Target, a plasmid stabilization system protein from Helicobacter: MQISFSKHFSTSLNAILDYIAQHSPSNAESFHNELMAKIHALRSRPKAYRKNPQINQEDIRDLIYKGYVIPFAISKDCITILAIYKSNLWKPTTPKK

Starting minibinder: MTLEEVLDEFARQARYIPPSYPRVRRRILRRYRRLSPRKRRRKDRKARRILREAMRVPSESELMPQIKLLAGLERLARER

Here is the predicted structure of the unmutated complex.
Amino acid sequence: MQISFSKHFSTSLNAILDYIAQHSPSNAESFHNELMAKIHALRSRPKAYRKNPQINQEDIRDLIYKGYVIPFAISKDCITILAIYKSNLWKPTTPKK
Amino acid sequence: MTLEEVLDEFARQARYIPPSYPRVRRRILRRYRRLSPRKRRRKDRKARRILREAMRVPSESELMPQIKLLAGLERLARER
């Protein structure tokens, strides 16, 4: 089973990594490495993860890591990583930009 | 090759330089300049090794070779 990364995920990840690296390149490195390890671990039991409550589709699940939500799609022989965003975005008064 | 030259070589070869790079570079070099000449020479040798290893790493993110190099050099500059 293969892992594929969407362009949207890659762009968002780069922004998160740069934000962390401004204060600690070491923390950005750790964040990246731990996240990649968790993403590659999805291949073992991808359907054991929660369905995305906003999409509510059987083949889309969420990985949660350090307050980030990483939705992914499960297909025949591929897992596609769709996005990464902060889990507190569901708060009703948080401005979106 | 000095630690500063390693940082500058990275910047010349990188496809993308993180916006944080100038501030992180200044912080690293400020700490380096307080070291004795003998300790600076040791750091220079280690910096060359870190550069070589960072250049080998395949990346899922185009930022990661640069982040890994800066993280390695920053750790090196903090050590005695």

All structures and outcomes here are computed, so they are plausible estimates rather than measurements.

## Mutant 1

Q: How does the binder swap E74→I compare with the starting design?

A: It underperforms in silico, so the starting design remains the current lead. E74, in the binder's fourth helix, rests against target P25. With isoleucine, the binder has no reliable predicted placement. A stiff, branched side chain may suit this spot less than a flexible, charged one.

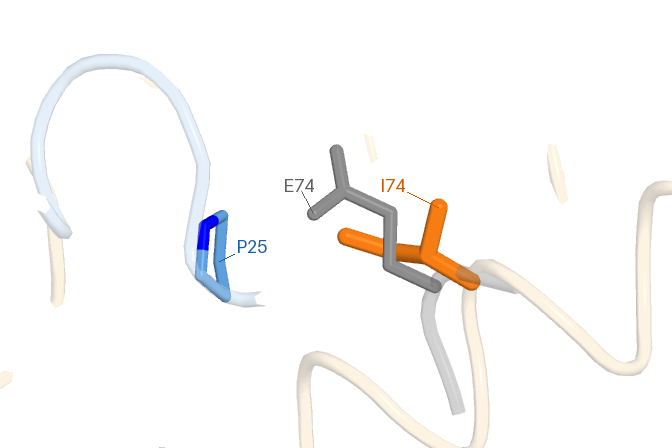
E74→I beside target P25, with the old side chain in gray, the new one in orange and target residues in blue. Each close-up shows one of several predicted models, with close polar atoms joined by dashes; the discussion ignores those that don't recur across predictions.

## Mutant 2

Q: What comes of R23→E/K68→R?

A: The pair ties with the current lead in silico and is not kept. Binder R23, in helix 2, only grazes target Q22 and H23, and glutamate makes no lasting contact. In helix 4, K68 brushes target E29, while arginine brushes E29 and H32. Such light contacts probably leave little to gain or lose.

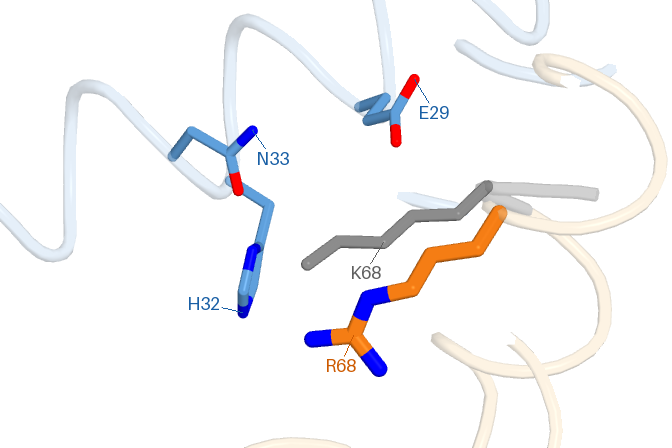
K68→R with target E29, H32 and N33.

## Mutant 3

Q: How does E60→F fare?

A: It underperforms heavily in silico and is dropped. E60, in the loop before the binder's fourth helix, lies against target F5, H32 and M36 and hydrogen-bonds to H32. Phenylalanine leaves the docking uncertain. Although the patch is largely nonpolar, the ring may be too bulky, and it cannot replace the hydrogen bond.

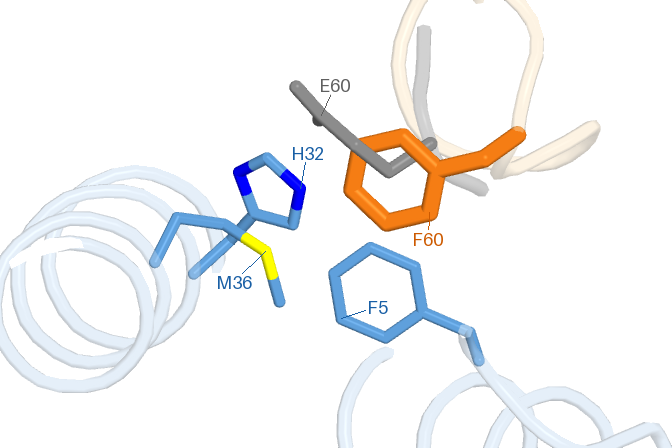
E60→F near target F5, H32 and M36.

## Mutant 4

Q: What happens with V24→L/E60→F?

A: This mutant underperforms by a wide margin in silico, and neither swap is kept. Binder V24, in helix 2, normally touches target P25, and E60 meets target F5, H32 and M36, but no dependable complex emerges after the swaps. E60→F alone already causes a large drop, so leucine's effect is unknown.

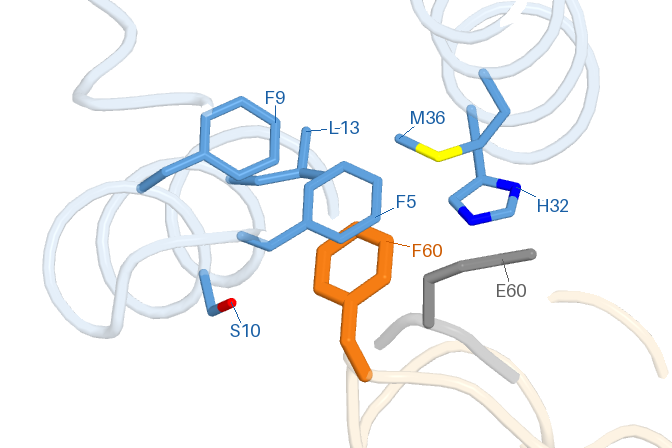
E60→F among target F5, F9, S10, L13, H32 and M36.

## Mutant 5

Q: Where does E74→M rank?

A: It underperforms the current lead in silico and is set aside. Methionine is flexible enough that it might reach target P25 as glutamate does, yet the binder's placement becomes unclear. Since isoleucine also falls short, glutamate's charge or polarity may matter more than flexibility.

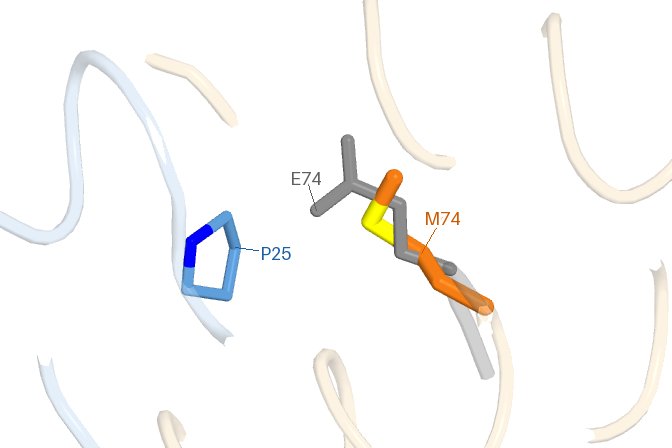
E74→M next to target P25.

## Mutant 6

Q: What does E60→M do?

A: In silico it underperforms, leaving the current lead unchanged. Methionine is chemically compatible with target F5 and M36, but is a poor substitute for glutamate as a hydrogen-bond partner for target H32. No trustworthy arrangement is predicted, which suggests that nonpolar character alone is insufficient here.

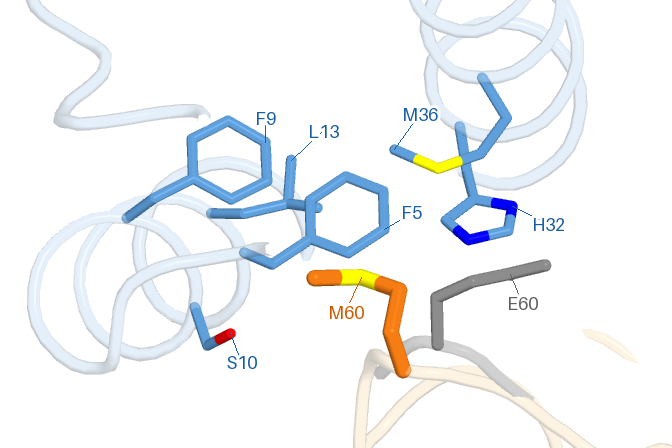
E60→M with target F5, F9, S10, L13, H32 and M36.

## Mutant 7

Q: How does E60→P compare?

A: It outperforms in silico and becomes the current lead. Proline keeps the contacts with target F5 and M36, gives up H32, reaches F9 and forms a backbone hydrogen bond to target S10. Binder S59 now touches and hydrogen-bonds to target H32, while binder S61 settles against target L13. Unlike phenylalanine or methionine, proline is compact and restricts the backbone, which may shape the whole loop to fit.

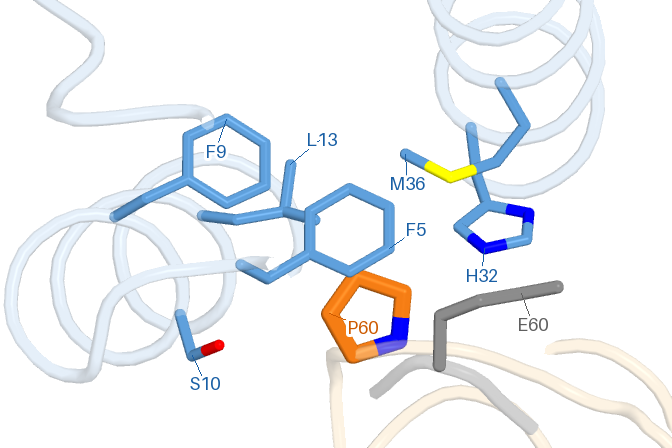
E60→P with target F5, F9, S10, L13, H32 and M36.

## Mutant 8

Q: With P60 in the binder, what follows from M64→H?

A: The mutant underperforms sharply in silico, so M64 stays. This helix 4 methionine nestles against target L17, E29 and H32, whereas histidine yields no convincing docking. A rigid, polar ring probably cannot mold itself to the surface around target L17 as methionine does.

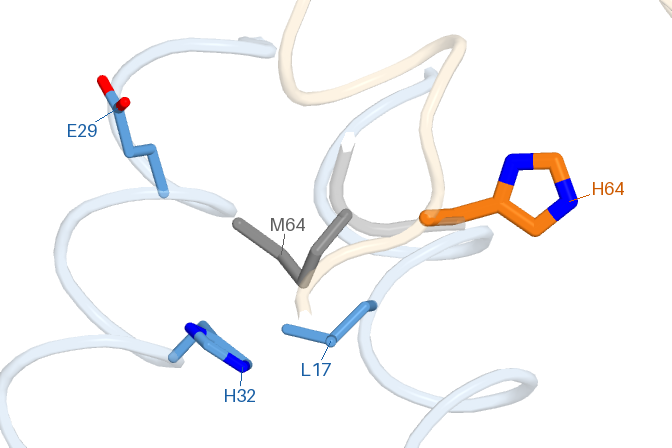
M64→H near target L17, E29 and H32.

## Mutant 9

Q: What is the result of L63→N/I67→Y?

A: Together they greatly underperform in silico and are discarded. In binder helix 4, L63 lies against target N14 and D18, and I67 against target L17, A21, A28 and E29. Both replacements hydrogen-bond to D18, and tyrosine covers L17, D18 and A21 but leaves A28 and E29.

Binder P19 and K68 gain contacts, but binder S20 and R23 let go of target Q22, and binder V24 leaves target P25. The new polar bonds apparently fail to offset the disturbed packing, though neither swap can be singled out.

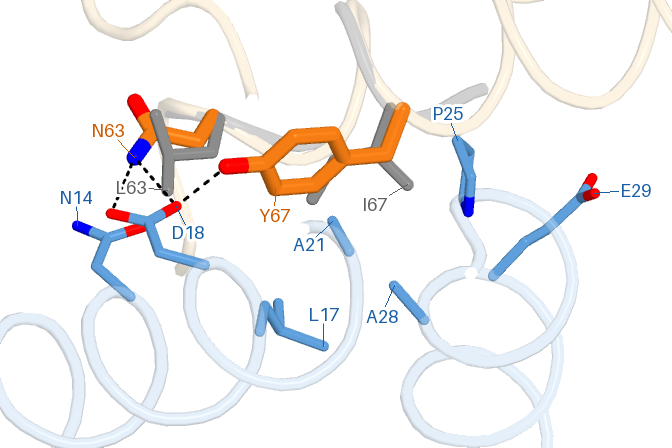
L63→N/I67→Y with target N14, L17, D18, A21, P25, A28 and E29.

## Mutant 10

Q: How does the design respond to S59→A?

A: It underperforms severely in silico, and serine is retained. Binder S59 touches target H32 and hydrogen-bonds to it. Alanine lacks only the hydroxyl, yet the modelled complex becomes unreliable, suggesting that this bond helps anchor the loop.

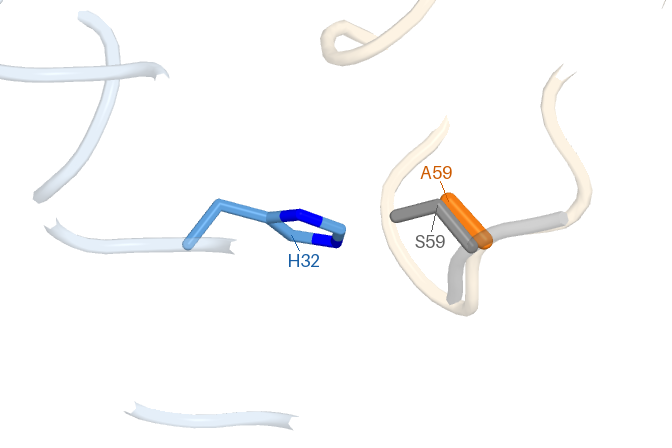
S59→A beside target H32.

## Mutant 11

Q: What about S61→Y?

A: In silico, it underperforms the current lead by a long way and is not adopted. Binder S61 sits against target L13 and hydrogen-bonds to target N14. With tyrosine, no clear binding geometry is predicted. Its hydroxyl sits at the end of a large ring, probably too far out for a loop this close to the target.

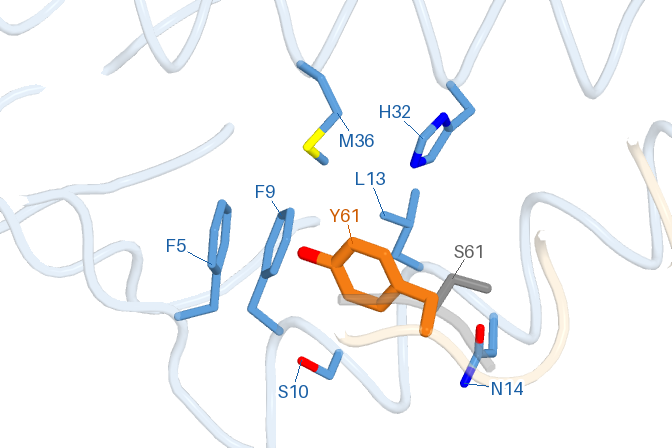
S61→Y among target F5, F9, S10, L13, N14, H32 and M36.

## Mutant 12

Q: Where does P18→G/A77→M land?

A: It strongly outperforms in silico, and both swaps join E60→P in the current lead. Binder loop position 18 only skims target D18, before and after, and position 77 in helix 4 has no stable target contact with either side chain.

Elsewhere, binder L63 gains target L17 and binder E74 gains target P25, while binder R23 loses its hydrogen bond to the target Q22 backbone and binder M64 leaves target E29. These shifts do not explain so large a gain. Glycine may relax the loop, but neither swap is tested alone.

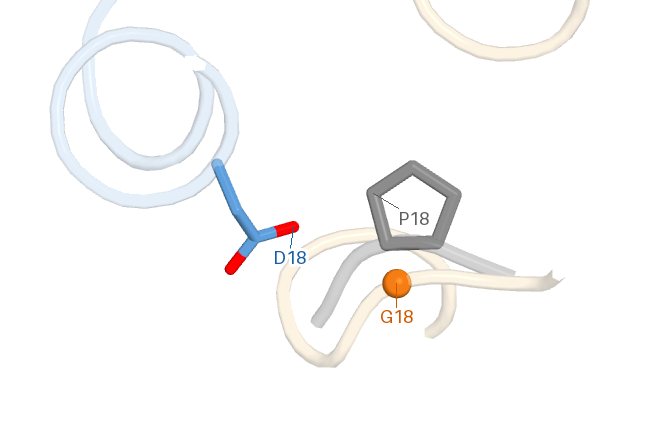
P18→G near target D18.

## Mutant 13

Q: How does L63→A/M64→Y turn out?

A: The pair underperforms markedly in silico and is left behind. Binder L63 contacts target N14, L17 and D18, with a backbone hydrogen bond to N14, and binder M64 contacts target L17 and H32. The mutant cannot be placed with confidence. One side chain shrinks as its neighbor grows, and this comparison alone cannot separate their effects.

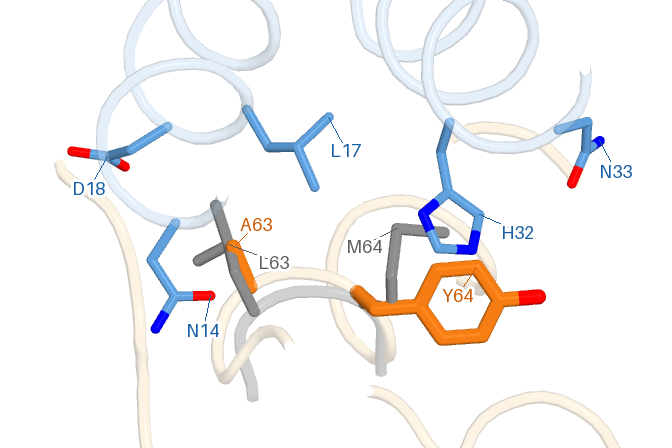
L63→A/M64→Y with target N14, L17, D18, H32 and N33.

## Mutant 14

Q: What effect does S59→D/L63→V have?

A: It performs about level with the current lead in silico and is not carried forward. Aspartate preserves the hydrogen bond to target H32, and valine keeps leucine's contacts with target N14, L17 and D18. Other changes may cancel out: for example, binder Q66 gains a hydrogen bond to target D18, while binder K68 loses a salt bridge with target E29.

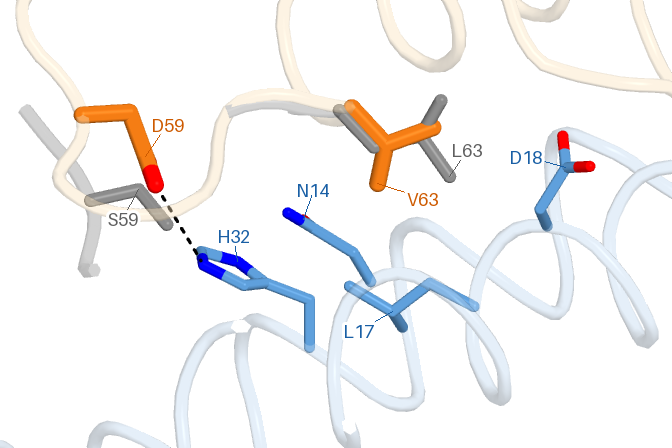
S59→D/L63→V with target N14, L17, D18 and H32.

## Mutant 15

Q: How does A71→Q perform?

A: It underperforms substantially in silico, so alanine remains. From binder helix 4, A71 touches target P25. Glutamine also reaches target S26, but the salt bridge between binder R75 and target E29 disappears. The longer side chain may nudge the helix out of position.

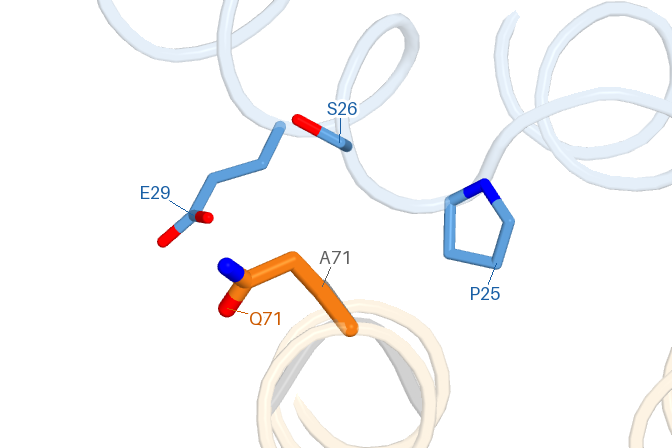
A71→Q near target P25, S26 and E29.

## Mutant 16

Q: What does L63→A do by itself?

A: It outperforms in silico and enters the current lead. Alanine keeps the contact and backbone hydrogen bond with target N14 but gives up target L17 and D18. Binder Y16 now lies against N14 and D18, and binder R23 against target Q22, although binder P19 leaves D18. The smaller side chain may make room for Y16. This result also points to M64→Y as the likely liability in mutant 13.

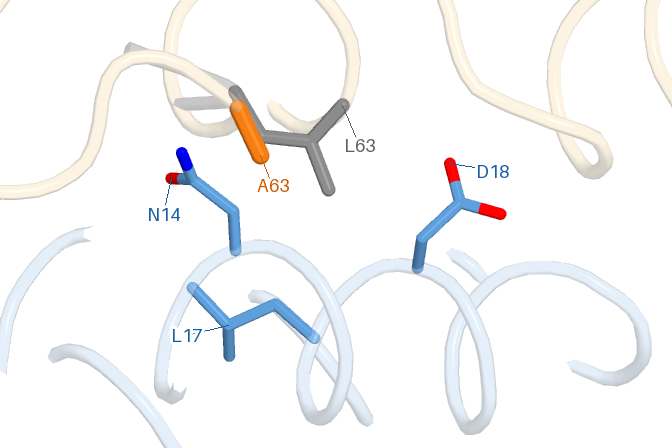
L63→A beside target N14, L17 and D18.

## Mutant 17

Q: What is the outcome of R78→Y?

A: It roughly matches the current lead in silico and is not kept. Binder R78, in helix 4, scarcely reaches target S26, and tyrosine makes no persistent contact. Binder E74 slips off target P25 at no evident cost. Position 78 probably lies outside the main interface.

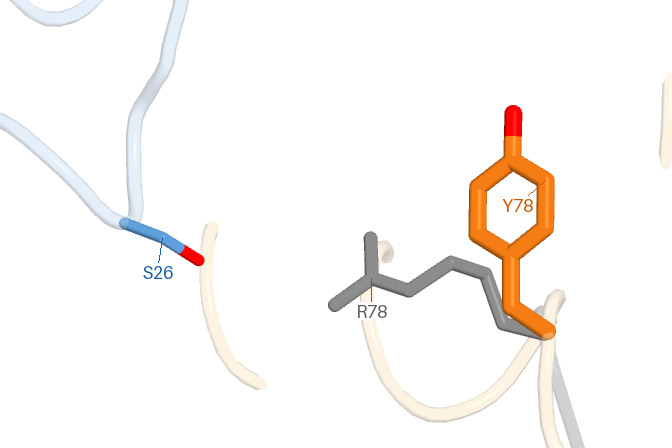
R78→Y with target S26.

## What the target wants

The best design overall carries P18→G/E60→P/L63→A/A77→M and far outperforms the starting design in silico.

Its sequence: MTLEEVLDEFARQARYIGPSYPRVRRRILRRYRRLSPRKRRRKDRKARRILREAMRVPSPSEAMPQIKLLAGLERLMRER

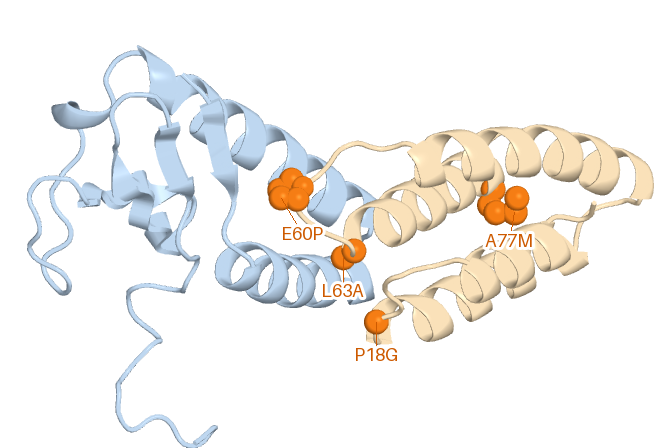
The whole final complex, with the target in pale blue, the binder in pale orange and side chains that differ from the start as orange spheres.

The predictions favor a compact binder loop at positions 59 to 61: serine or aspartate at 59 to hydrogen-bond with target H32, proline at 60 against target F5 and M36, and serine at 61 against target L13 and N14.

Along binder helix 4, they favor alanine at 63 beside target N14, flexible methionine at 64 and aliphatic isoleucine at 67 over target L17, and alanine at 71 against target P25. The evidence for I67 comes only from its contacts and a paired swap. Glutamate is preferred at 74 over the nonpolar replacements tried. Binder K68 and R75 form salt bridges with target E29, while binder Y16, S20 and Q66 engage target D18. Binder G18 and M77 are favored as a pair, for unclear reasons.

The predictions argue against aromatic rings at binder positions 60, 61 and 64, a longer side chain at 71, and leaving target H32 without a hydrogen-bond partner.